Interviewer: The target is a DUF4332 domain-containing protein from Cyanobacteriota: MLVLPSHFSAEQSQLNQAGLNDWPSLAAQSDLALRRLARCGASEQRLIKLRGQARLISELGLEPEQAALLLYAGIASAAGLAEASPQQLLRQLGRLQRSLTGSAVATPDSTQVRAWIAAARRATGRPPN

The starting design is a 63-residue minibinder: MSRKPSKEDLARALQIADMILEVIGEDKLSRREFRAALRKNLRRYGGDVDAFIDEVIAELDSR

In silico complex, binder last:
């Protein structure tokens, strides 16, 4: 069941009405489909972001918060993640999370980031090297 | 600089609020902690930052 945070209530309502009740279903939607869903308070910009999040979740098995972090770091796809330098990405995610919340929240460690990149390379057919 | 926040300022502040809630998890952040995170990210606005934060939260709660 796809359940969005409460500040996406308008988007959740449109997704529910369209029968889009899981992340893979949302990830599969075309730009036109999202534009049609952008009504009754739902934002096309937010729906595009949520589709990007859904793609990261469904392709890589990430938690929603992890996918959101990657999106805000500028990684919107498995292909983009597959091209990332683990060291540069680790620093970028750390800076972003500290900027948003201070140092109280743990950032992904090197092992986690490398696992994400490896999964993205598998998902895009890219060899490990 | 003591300017009244613009519509673009409010839109950007709402995006920052969304980022905080999505990255941390809405259920893992007290209202007090959320306000502190907003203040940190919005501190470059002059004037009454607390009033601006109140406006951002009111907009979020209305949705």

Where do they meet?

Designer: The binder's first helix lies against target H7, F8, L69, Y72 and L100, with acidic side chains reaching target R46 and K49. Its second helix meets the target backbone from R98 to L100. Every structure and binding effect here is computed, not measured.

Interviewer: The first round is I24V/E26M. Would swapping it in improve the design?

Designer: No, it's predicted to be a lateral change. Originally, binder I24 rests on target T101, and E26, in the following loop, hydrogen-bonds to target S6. Methionine cannot replicate that bonding, but the variant's placement is uncertain. The starting sequence remains the working design.

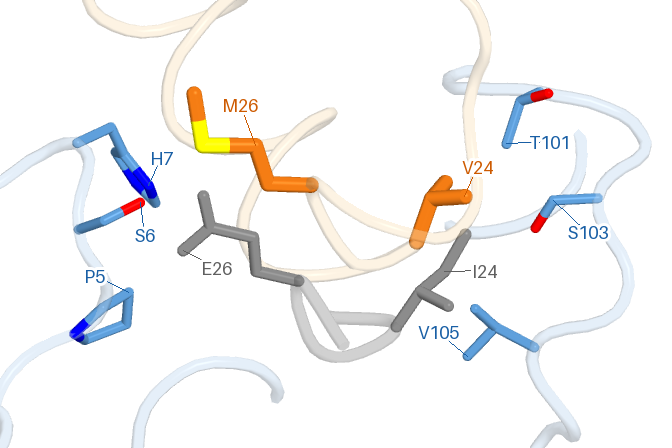
I24V/E26M near target S6 and T101, with old side chains gray, new ones orange and target residues blue. Dashes in these pictures mark polar contacts in a single prediction; only those that persist from model to model count as bonds in the text.

Interviewer: Would A37Y, in the second helix, strengthen the grip?

Designer: No, predicted binding stays roughly where it was. The alanine only grazes target L100. Tyrosine offers more surface, but no reliable binding arrangement emerges, and alanine stays.

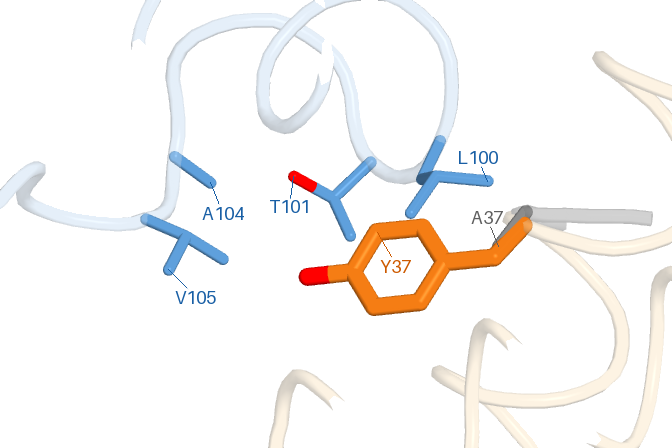
A37Y with target L100, T101 and A104.

Interviewer: With E22Y/V23H, would the binder hold on more firmly?

Designer: No, less firmly in the prediction. Binder E22 pairs with target K49 and hydrogen-bonds to Y72, while V23 nestles against target L69, Y72, Q97 and L100. Losing the charge or crowding that largely nonpolar patch could each hurt, though the new geometry is unclear.

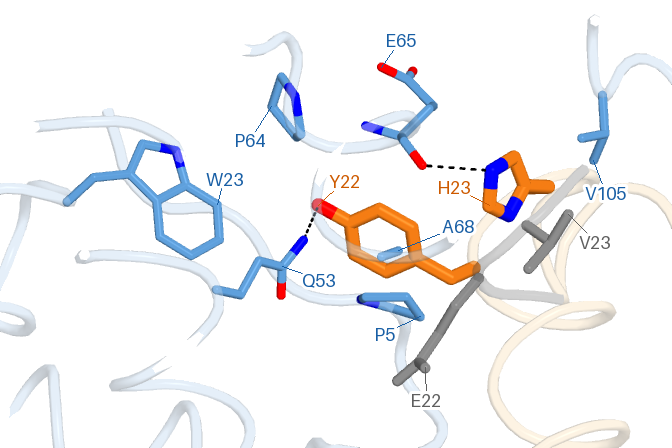
E22Y/V23H with target P5, E65 and A68.

Interviewer: Is Q15M/I20F likely to strengthen binding?

Designer: No, it's predicted to weaken it. In the first helix, Q15 brushes target Q45 and I20 sits against target L100. Phenylalanine may be too bulky there, but the variant has no dependable placement, and neither replacement can be blamed alone.

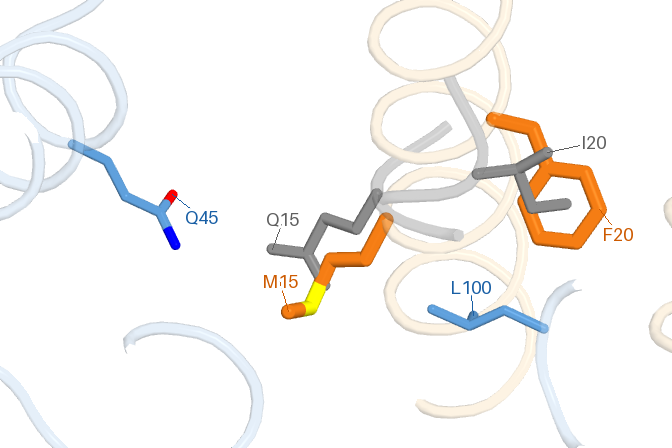
Q15M/I20F laid onto the earlier design's pose, beside target Q45 and L100.

Interviewer: Would K40H, in the second helix, improve on the working design?

Designer: Yes, a large predicted improvement. Lysine hydrogen-bonds to the backbone of target R98. Histidine keeps that, adds a bond to the S99 backbone and lies against T101 and G102. Binder N41 also settles onto target L100. The compact, polar ring seems to fit well enough to outweigh two losses: binder D18's salt bridge with target R46, and binder L21's contact with target H7. This becomes the working design.

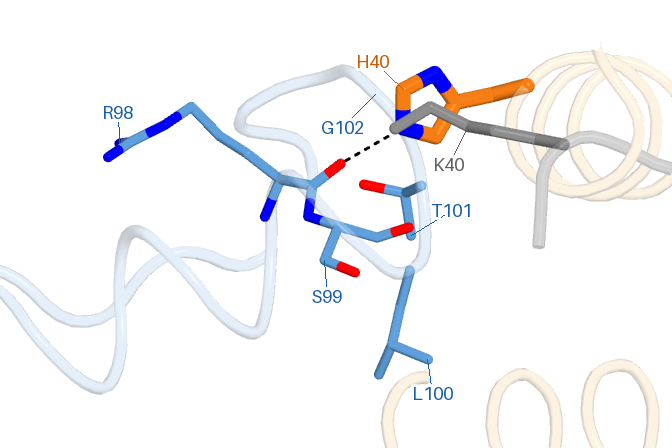
K40H with target R98, S99, T101 and G102.

Interviewer: Would E26R/A37S tighten the grip?

Designer: No, the predicted grip is far weaker. In the working design, binder E26 leans on target P5 and A37 on target T101. One replacement reverses a charge and the other makes a small contact polar. Either might matter, but the complex is too uncertain to say.

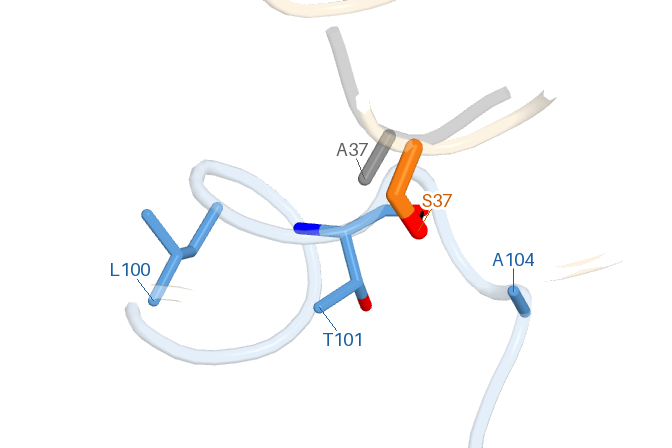
A37S with target L100, T101 and A104.

Interviewer: Would E22D/L38F hold the target more firmly?

Designer: No, much less firmly, as modelled. Binder E22 now hydrogen-bonds to target H7 and Y72, touches F8 and pairs with K49, and aspartate has less reach. L38, in the second helix, has no lasting target contact, so phenylalanine might disturb the binder itself. With no trustworthy pose, both explanations remain tentative.

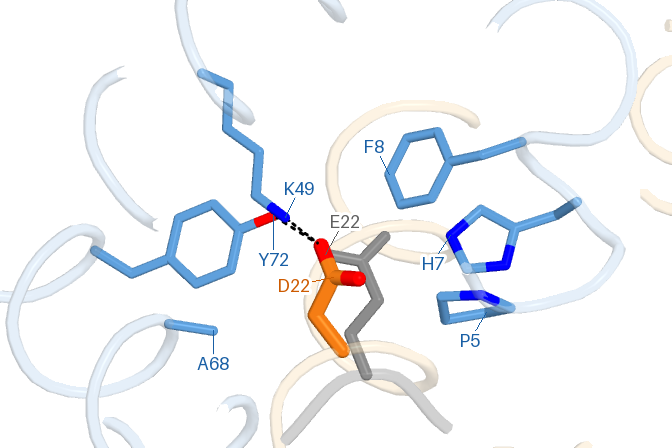
E22D with target H7, F8, K49 and Y72.

Interviewer: Is I57V, in the third helix, likely to help?

Designer: No, it's predicted to be neutral. Neither side chain consistently touches the target, and the binder appears to tolerate one less methyl group. Isoleucine stays.

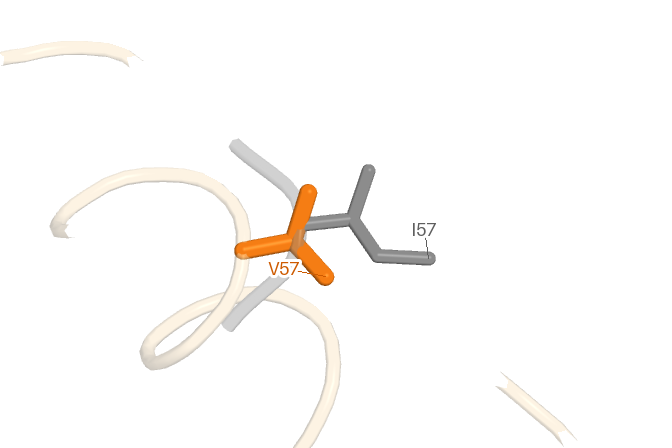
I57V, with no target residue close enough to be drawn.

Interviewer: Would swapping in I20V be an improvement?

Designer: No, the prediction is a lateral change. Both side chains rest on target L100, so a smaller branched hydrophobe seems sufficient. The working design keeps I20.

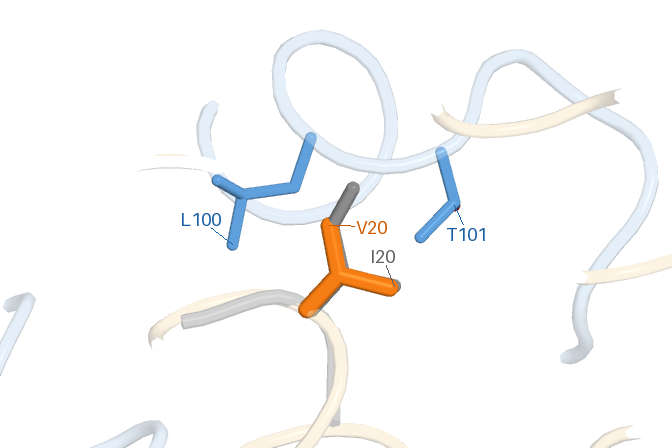
I20V with target L100 and T101.

Interviewer: Would E26L strengthen the grip?

Designer: No, it weakens the computed grip. Glutamate lies against target P5, whereas leucine scarcely reaches it. An unfavorable approach between binder D27 and target E65 disappears, yet that doesn't compensate. Glutamate may simply fit this loop better.

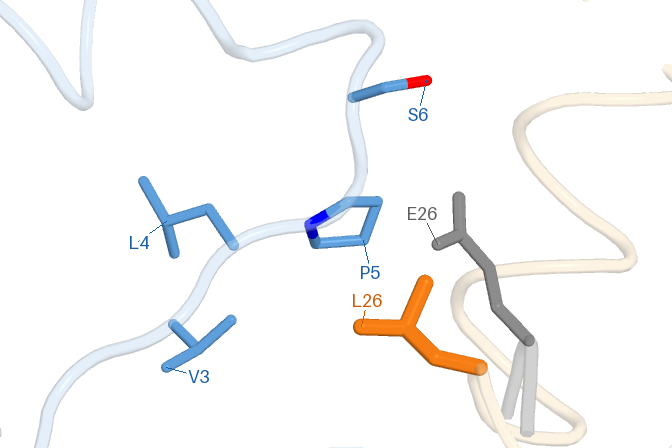
E26L with target L4, P5 and S6.

Interviewer: With D18P/K28D, would the binder hold more firmly?

Designer: No, far less firmly, by prediction. Binder D18 touches target H7, and K28, in the loop, forms a salt bridge with target E65. Proline could disrupt the first helix, and aspartate could turn attraction into repulsion. The variant's position is unresolved, and the two effects can't be separated.

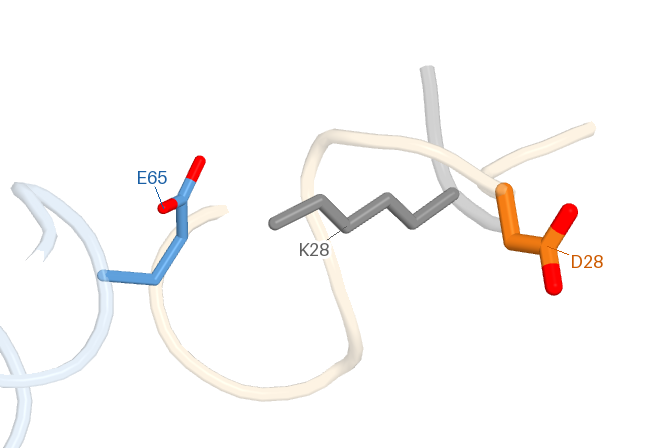
K28D laid onto the earlier design's pose, beside target E65.

Interviewer: Is R63W, at the binder's C-terminus, likely to strengthen binding?

Designer: No, it's expected to weaken it greatly. Arginine only skims target H7, and the tryptophan variant finds no convincing placement. So faint a contact doesn't explain the drop.

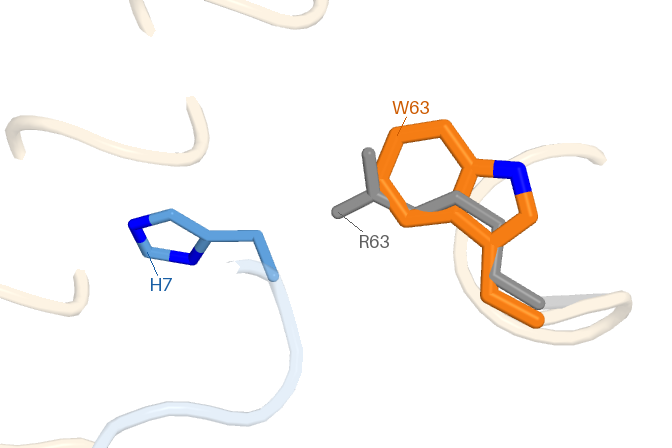
R63W laid onto the earlier design's pose, beside target H7.

Interviewer: Would A37Y improve the working design, now that it carries H40?

Designer: Yes, a predicted improvement. Alanine and tyrosine both contact target T101, and the ring may cover it more fully, although binder N41 stops resting on target L100. The same replacement was neutral alongside K40, which suggests its value depends on the histidine about one helical turn away. Y37 is carried forward.

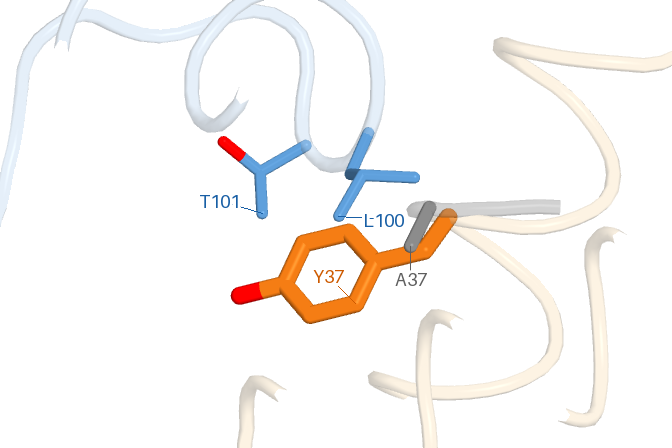
A37Y with target L100 and T101.

Interviewer: Would L21Y, in the first helix, strengthen the grip?

Designer: No, modelled binding is about unchanged. Leucine has no persistent target contact in this design, and tyrosine merely brushes target H7, apparently too little to matter. Leucine stays.

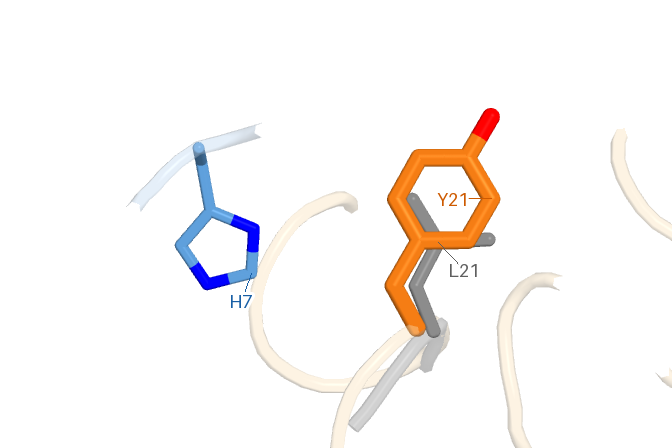
L21Y with target H7.

Interviewer: Would M19V hold on more firmly?

Designer: No, the predicted hold is much looser. Binder M19 spans target Y72 and L100. Valine is shorter and less suited to a helix, so it plausibly leaves that patch unfilled, though its own contacts can't be established.

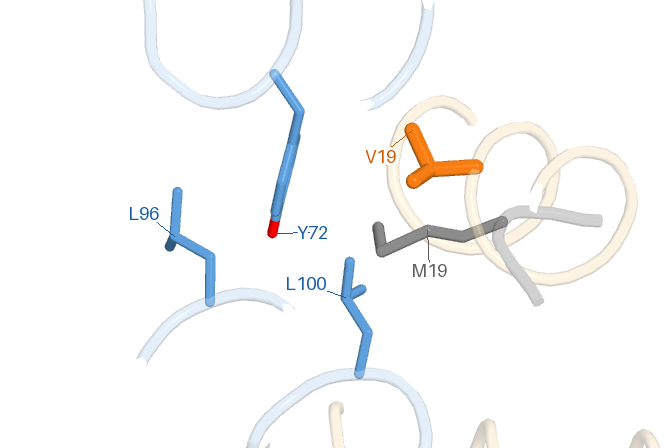
M19V with target Y72, L96 and L100.

Interviewer: Is E22D on its own likely to strengthen binding?

Designer: No, it probably weakens it, according to the prediction. Aspartate keeps the hydrogen bonds to target H7 and Y72 and the salt bridge with K49, but loses the packing against H7. Meanwhile target R46 regains its bridge to binder D18, while drawing near the like-charged binder R63. Glutamate's length seems to matter as well as its charge.

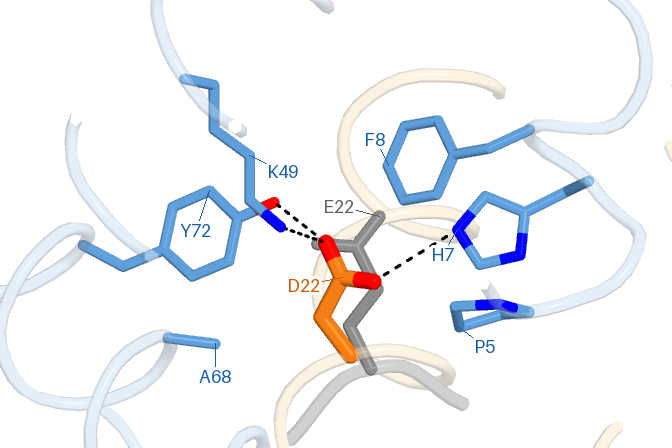
E22D with target H7, F8, K49 and Y72.

Interviewer: Would swapping in D18E/I53T be an improvement?

Designer: Yes, a computed improvement. Binder E18 keeps aspartate's contact with target H7 and adds a salt bridge to R46, though binder H40 loses its bond to the target's S99 backbone. Position 53, in the third helix, makes no regular target contact either way. The longer acid is a plausible cause, but neither replacement appears alone. Both join the working design.

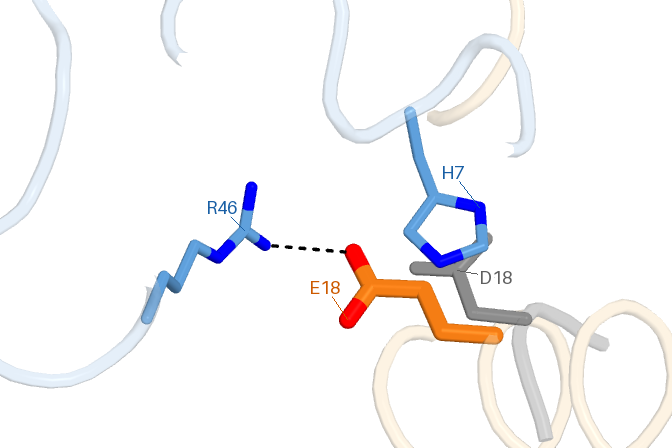
D18E with target H7 and R46.

Interviewer: Would I24V/E55L strengthen the grip?

Designer: No, predicted binding stays about level. Binder I24 rests on target T101, while valine only grazes E65, T101 and V105. Position 55, in the third helix, stays clear of the target with either side chain. Neither replacement is kept.

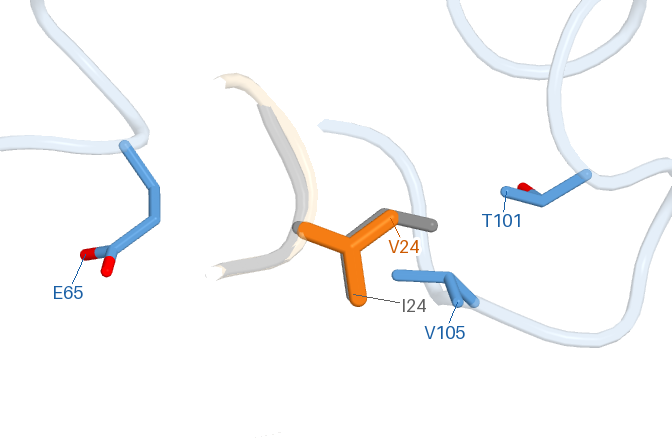
I24V with target E65, T101 and V105.

Interviewer: Which design comes out best overall?

Designer: The one carrying D18E/A37Y/K40H/I53T, predicted to bind far better than the start, with a confidently modelled interface: MSRKPSKEDLARALQIAEMILEVIGEDKLSRREFRAYLRHNLRRYGGDVDAFTDEVIAELDSR

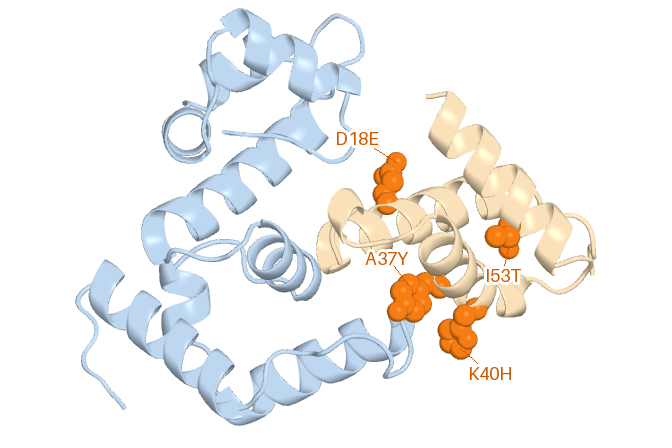
The whole final complex, with the target pale blue, the binder pale orange and side chains that differ from the start as orange spheres.

Interviewer: What does this target want from a binder?

Designer: The predictions favor a first helix with a hydrophobic face: long M19 against target Y72 and L100, small V23 against L69, Y72 and L100, isoleucine or valine at binder position 20, and I24 against target T101. Beside that face they favor long acids, with binder E22 reaching target H7, Y72 and K49 and, less certainly, E18 reaching R46. In the binder's loop, E26 hydrogen-bonds to target S6 and K28 pairs with target E65.

On the second helix they favor Y37, against target T101 and A104, together with H40, while N41 bonds to the backbone of target S99 and L100. H40 brings a large predicted gain, although its early contacts aren't evident in the final model.

They argue against shortening binder M19 or E22, and against leucine at 26 or tryptophan at 63. Bulky rings at 20, 22 or 23, proline at 18 and charge reversals at 26 or 28 also look risky, though that evidence comes only from paired replacements.